The target was a DUF3006 domain-containing protein from Gammaproteobacteria: MKFNMSVNDNFASFFDEGSEIYIFVDSFDNENFDVRLGNISESELIGSISAKSDSELNSKLEELYRSFMEG

The starting binder was an antibody Fv, numbered sequentially along each chain: VH: QVQLVQSGAEVKKPGASVKVSCKASGYNFDKGFQHWVRQAPGQGLEWMGRIIGNDRFIKYAPRLQDRVTMTRDTSTSTVYMELSSLRSEDTAVYYCARGRHYSPAYWGQGTTVTVSS VL: DVVMTQSPLSLPVTLGQPASISCKSSQSLLSSDGDTYLNWFQQRPGQSPRRLIYEASKRASGVPDRFSGSGSGTDFTLKISRVEAEDVGVYYCMQSKTAPPTFGQGTRLEIK

All structures and binding outcomes described here were computed, not measured.

The starting binder served as the first template. The first mutant carried leucine in place of heavy Lys31, which lay against target Phe68 and Gly71, and tyrosine in place of heavy His101, which hydrogen-bonded to target Asp16 and touched Gly18 and Ser19. Introduced together, the mutations were a predicted setback for binding and were dropped. No reliable pose emerged, though tyrosine may have been too large for the histidine's site.

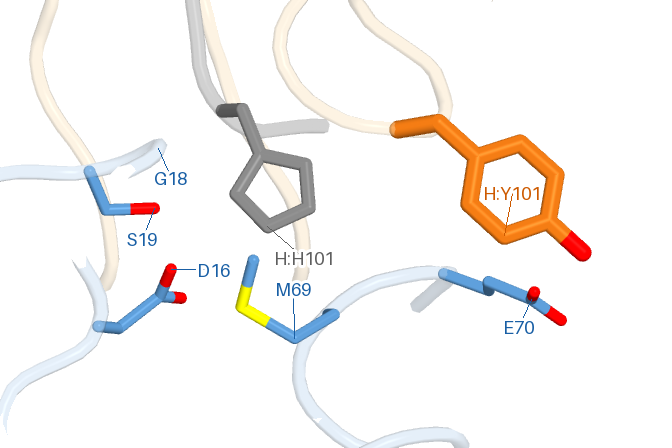
Tyrosine (orange) in place of heavy His101 (gray), overlaid on the template's pose, with target Asp16, Gly18 and Ser19 (blue). These views use one predicted model apiece and draw its polar contacts as dashes; only those that persist from model to model count as bonds in the text.

Glutamate in place of heavy His101 altered the same partner of target Asp16, this time alone. It merited a look because it impaired predicted binding, and histidine stayed. The new contacts were uncertain, but repulsion between glutamate and the aspartate was a plausible cause.

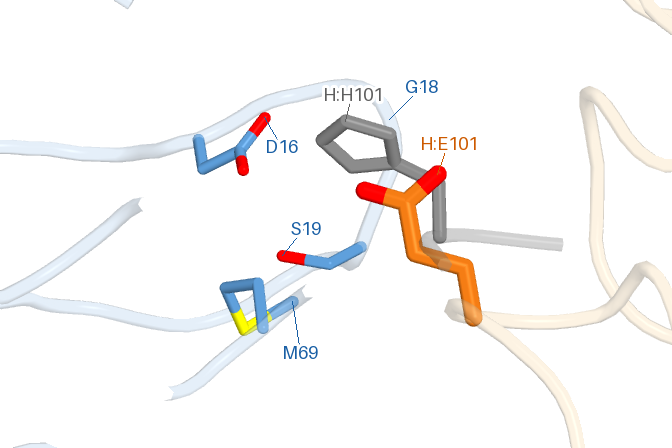
Glutamate in place of heavy His101, with target Asp16, Gly18 and Ser19.

Next came proline in place of heavy Gly53, which grazed target Phe68, and alanine in place of heavy Tyr102, which rested on target Ser19 and Glu20 and hydrogen-bonded to the latter. The predicted hold was looser, and neither was kept. The mutant could not be placed with confidence; either a strained backbone or the missing ring might have been responsible.

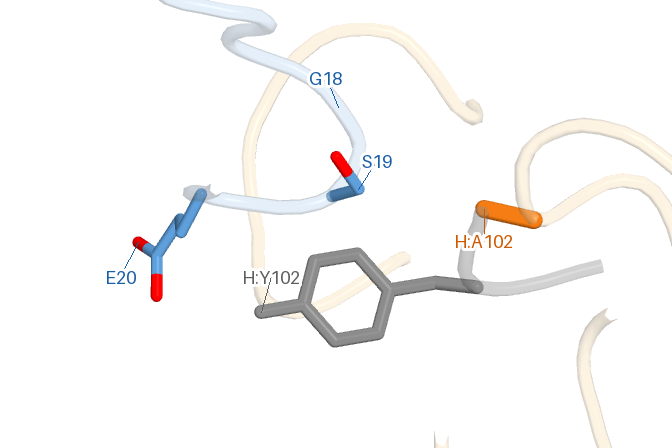
Alanine in place of heavy Tyr102, with target Gly18, Ser19 and Glu20.

Methionine in place of heavy Lys31, beside target Phe68 and Gly71, was paired with asparagine in place of heavy Arg98, which hydrogen-bonded to the backbone of target Glu70. In this binder, the pair set predicted binding back and was discarded. The geometry remained unresolved, but asparagine was perhaps too short to reach that backbone.

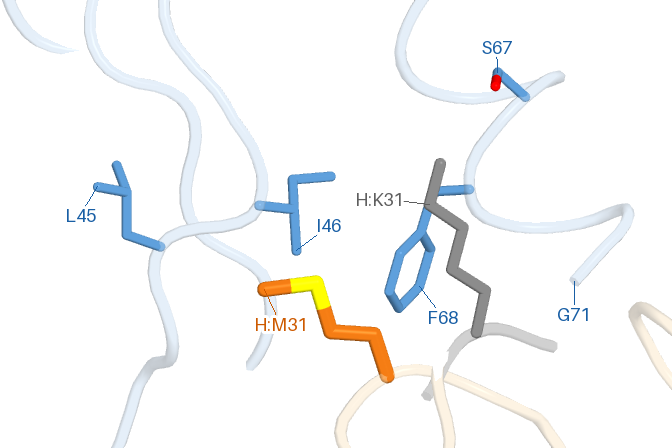
Methionine in place of heavy Lys31, with target Ser67, Phe68 and Gly71.

Another mutant had tryptophan in place of heavy Arg56, which leaned on target Glu42, and asparagine in place of light Ser96, which brushed target Gly18. The pair deserved attention because it weakened computed binding, leaving the template unchanged. No dependable contacts were available to explain the loss.

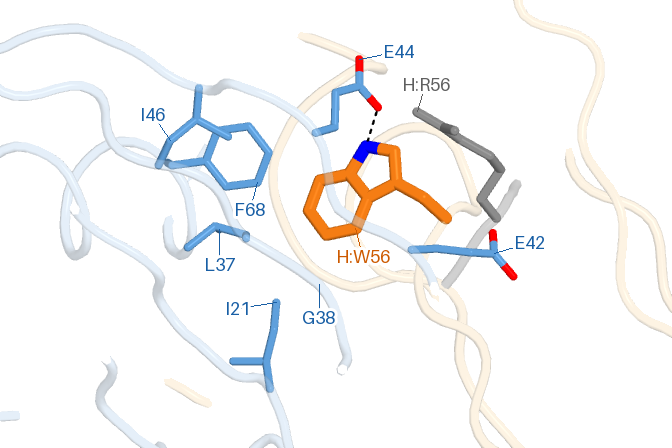
Tryptophan in place of heavy Arg56, with target Leu37, Glu42 and Glu44.

Methionine in place of heavy Asn28, at the fringe of target Gly71, accompanied asparagine in place of heavy Arg100, which formed a salt bridge with target Glu70. The modelled effect was a looser hold, and both were abandoned. Removing the charge opposite Glu70 was a likely cause, although the pose was uncertain and neither mutation was tried alone.

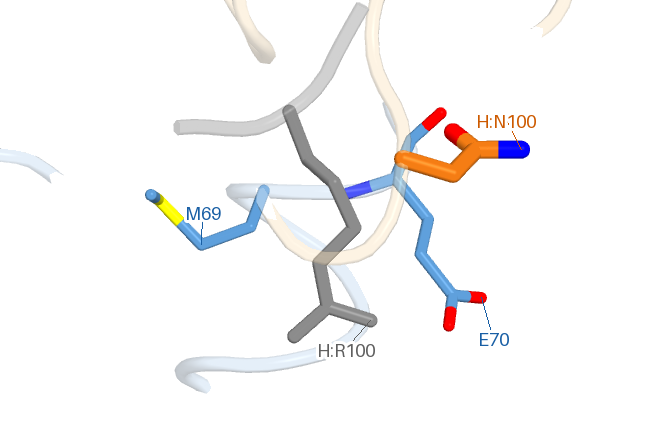
Asparagine in place of heavy Arg100, with target Met69 and Glu70.

Tyrosine in place of heavy His101, the partner of target Asp16, was then combined with phenylalanine in place of light Asp33, which had no consistent target contact. Brought into the template, they were a predicted setback and were not retained. No clear pose resulted, but a second loss involving this tyrosine cast suspicion on it.

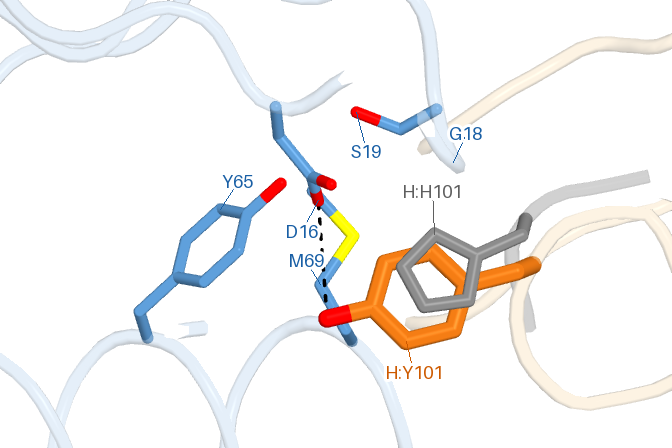
Tyrosine in place of heavy His101, with target Asp16, Ser19 and Tyr65.

Serine in place of heavy Phe57 removed a ring that lay across target Ile21, Gly38, Glu42, Ser43 and Glu44. The mutation was instructive because it impaired predicted binding, and phenylalanine stayed. Its contacts could not be established, but small, polar serine presumably failed to cover that broad surface.

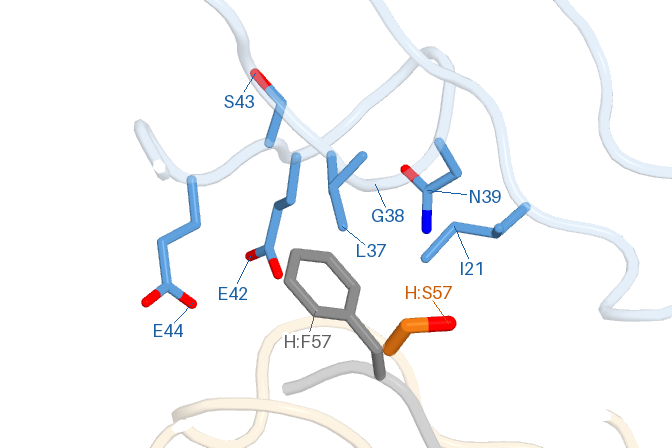
Serine in place of heavy Phe57, with target Ile21, Gly38 and Glu44.

The next mutation was isoleucine in place of heavy Arg56, the neighbour of target Glu42. The predicted hold was neither tighter nor looser, so the template stood. Although the pose was doubtful, the outcome suggested that a positive charge was dispensable here.

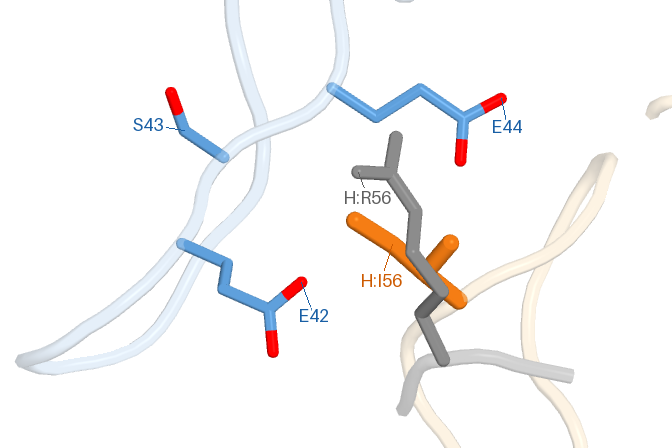
Isoleucine in place of heavy Arg56, with target Glu42, Ser43 and Glu44.

Histidine in place of heavy Asn54, which hydrogen-bonded to target Glu44, came with tyrosine in place of heavy Arg56, beside target Glu42. Introduced together, they were neutral for predicted binding and were not adopted. The new arrangement was unclear, but this edge of the interface seemed tolerant.

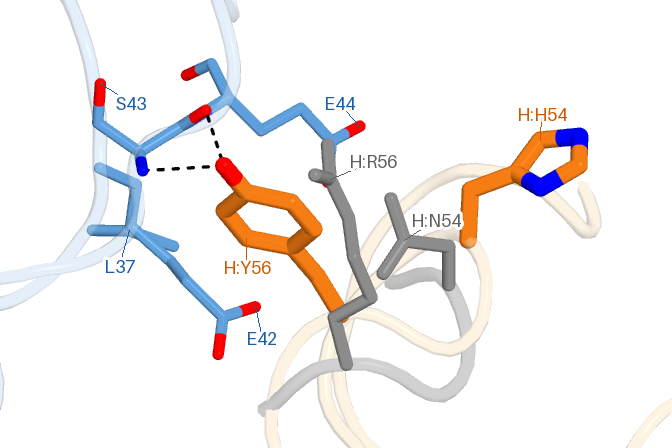
Histidine and tyrosine in place of heavy Asn54 and Arg56, with target Glu42 and Glu44.

Leucine in place of heavy Ile52, which sat against target Ile21 and Phe68, was joined by glutamate in place of heavy His101, the partner of target Asp16. The pair was worth noting because it reduced predicted binding, and it was set aside. No trustworthy pose emerged. Glutamate alone had already done harm, so leucine's effect remained unknown.

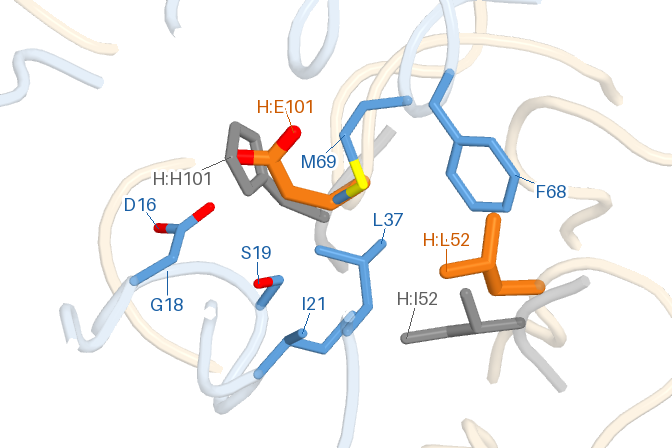
Leucine and glutamate in place of heavy Ile52 and His101, with target Asp16, Ile21 and Phe68.

Then came tyrosine in place of heavy Arg56, against target Glu42, and methionine in place of light Lys97, which skimmed target Glu17. The computed hold was about the same, and the template remained. Each new side chain only grazed its predecessor's partner. Heavy His101 gained hydrogen bonds to the backbone of target Gly18 and Ser19, while light Ser31 lost its bond to target Glu17, perhaps an even trade.

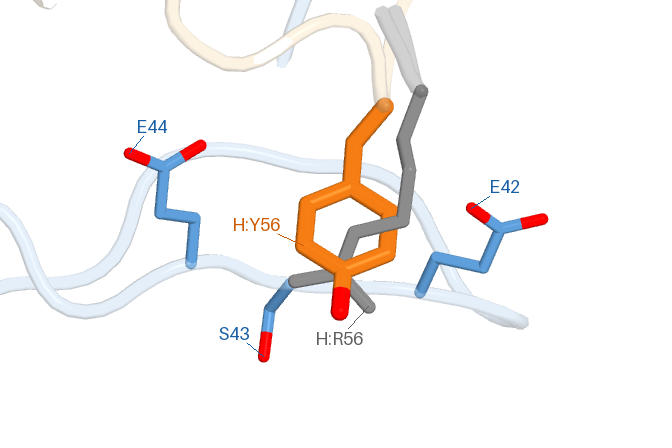
Tyrosine in place of heavy Arg56, with target Glu42, Ser43 and Glu44.

Glutamine in place of heavy Gly99 added a side chain at a CDR-H3 position that had no lasting target contact. Introduced into this binder, it was a predicted improvement, and the mutant became the template. The glutamine merely brushed target Met69, but the pose shifted. New packing joined heavy Phe33 to target Ile21, heavy Arg50 to target Ser19, and heavy Arg100 to target Glu70. Heavy Arg56 and Phe57 lost their packing against target Glu42, as did heavy His101 against target Gly18. The benefit was therefore probably indirect, with the replacement of a flexible glycine helping to reseat the loop.

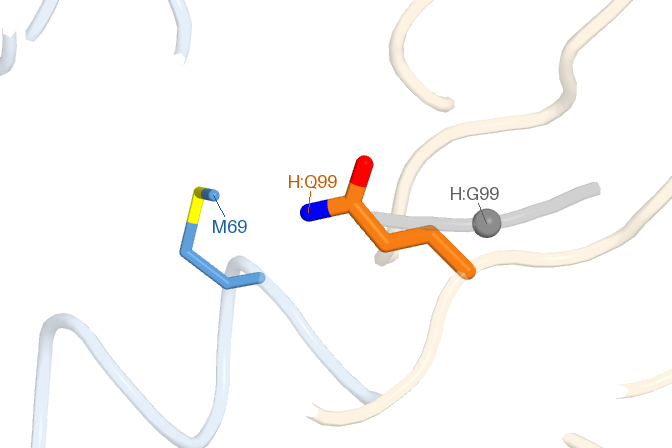
Glutamine in place of heavy Gly99, with target Met69.

In this template, heavy Lys31 hydrogen-bonded to target Ser67 and touched Phe68 and Gly71, while heavy Phe33 covered target Ser19, Ile21 and Met69. Leucine in place of Lys31 and methionine in place of Phe33 merited a look because they improved predicted binding, and both were carried forward. Leucine gave up the hydrogen bond but kept the packing, and methionine formed a main-chain hydrogen bond with the backbone of target Met69. Heavy Ile52 gained contact with target Ile21 and Met69, whereas heavy Arg50, Phe57 and Tyr102 lost packing against target Ser19, Gly38 and Met69, respectively. Nonpolar leucine may have suited the target's Phe68 ring, and flexible methionine may have let the backbones meet, but their contributions were not separated. The same leucine had appeared in the first mutant, so a losing pair had not ruled out each of its members.

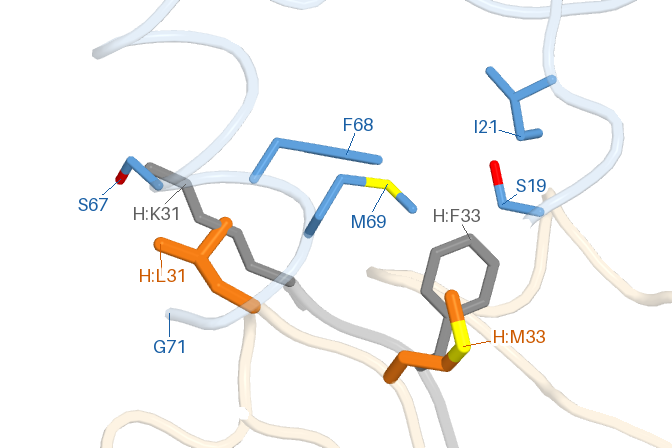
Leucine and methionine in place of heavy Lys31 and Phe33, with target Phe68, Met69 and Gly71.

By now heavy Arg56 formed a salt bridge with target Glu44, while heavy Tyr102 lay against target Asp16, hydrogen-bonded to it, and bonded through its own backbone to target Glu70. The mutations were isoleucine in place of Arg56 and arginine in place of Tyr102. The predicted hold was tighter, and both entered the template. Arginine made a salt bridge with Asp16 and preserved the backbone bond, while isoleucine scarcely reached Glu44. Heavy Gln99 gained packing and a hydrogen bond with target Glu70, although heavy Ile52 and Phe57 lost packing against target Ile21, and Phe57 also against Glu44. The new charge pair was the likeliest explanation, though isoleucine had been tried alone, with neutral effect, only in the earlier template.

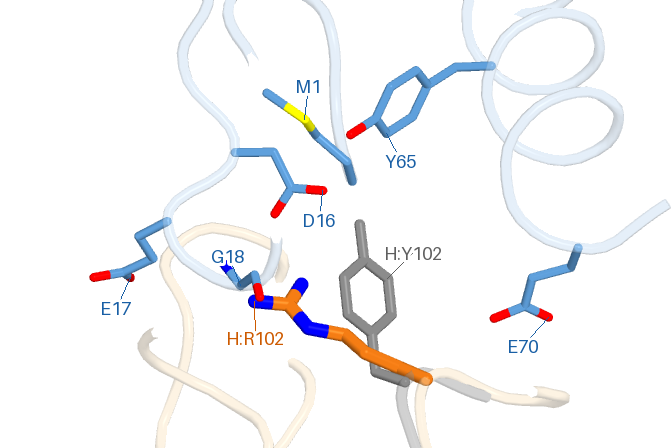
Arginine in place of heavy Tyr102, with target Asp16, Glu17 and Glu70.

Isoleucine in place of heavy Leu31, which rested on target Phe68 and Gly71, was combined with glutamate in place of heavy Arg98, which bonded to the backbone of target Glu70. Introduced together, they were a large predicted setback and were rejected. No pose could be assigned reliably. Glutamate could not donate arginine's hydrogen bond and may have repelled Glu70, although isoleucine's branching might also have contributed.

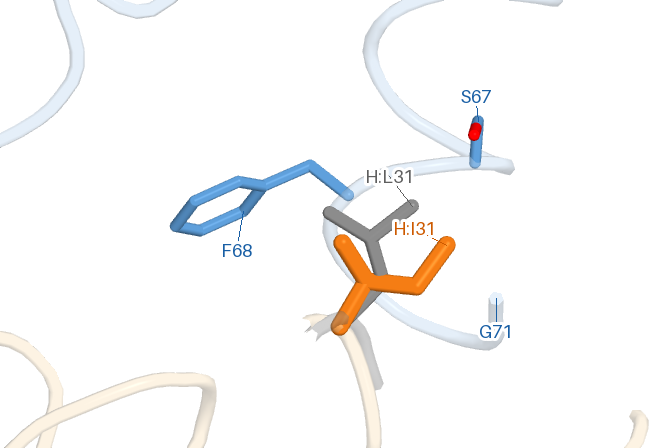
Isoleucine in place of heavy Leu31, overlaid on the template's pose, with target Ser67, Phe68 and Gly71.

The best design overall carried heavy Leu31, Met33, Ile56, Gln99 and Arg102. Its interface was modelled with confidence, and it was predicted to bind far better than the starting binder: VH: QVQLVQSGAEVKKPGASVKVSCKASGYNFDLGMQHWVRQAPGQGLEWMGRIIGNDIFIKYAPRLQDRVTMTRDTSTSTVYMELSSLRSEDTAVYYCARQRHRSPAYWGQGTTVTVSS VL: DVVMTQSPLSLPVTLGQPASISCKSSQSLLSSDGDTYLNWFQQRPGQSPRRLIYEASKRASGVPDRFSGSGSGTDFTLKISRVEAEDVGVYYCMQSKTAPPTFGQGTRLEIK

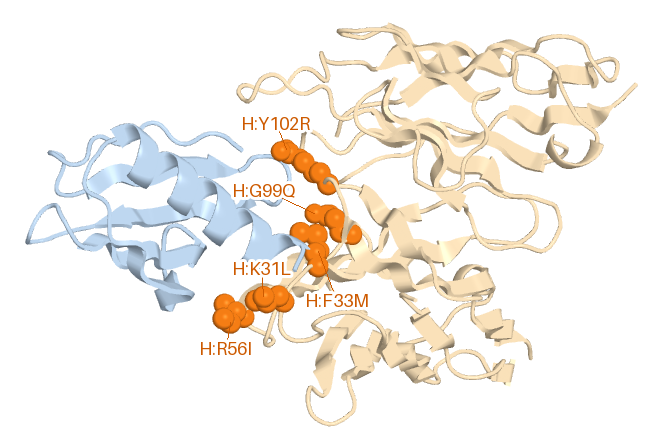
The final complex, with the target pale blue, the binder pale orange and the mutated side chains as orange spheres.

The predictions favored a binder that gripped the target's end, from Phe68 to Gly71. Nonpolar side chains at heavy 31, 52 and 57 gathered around target Phe68, with the ring of heavy Phe57 also covering target Leu37 and Gly38, while heavy Gly32 and Met33 bonded backbone to backbone with target Phe68 and Met69. Target Glu70 called for hydrogen-bond donors, supplied by heavy Arg98, Gln99 and the backbone of His101 and Arg102.

Along the target's acidic stretch from Asp16 to Glu20, the favored design offered positive charge: heavy Arg102 met Asp16, light Lys97 met Glu17, and heavy Lys59 met Glu20, with heavy Arg50 bonding to the backbone of target Ser19. Heavy position 56 was comparatively permissive. The predictions argued against glutamate at heavy 101 and a small polar residue at heavy 57 and, from paired mutations only, against tyrosine at heavy 101, alanine at heavy 102, and giving up arginine at heavy 98 or 100.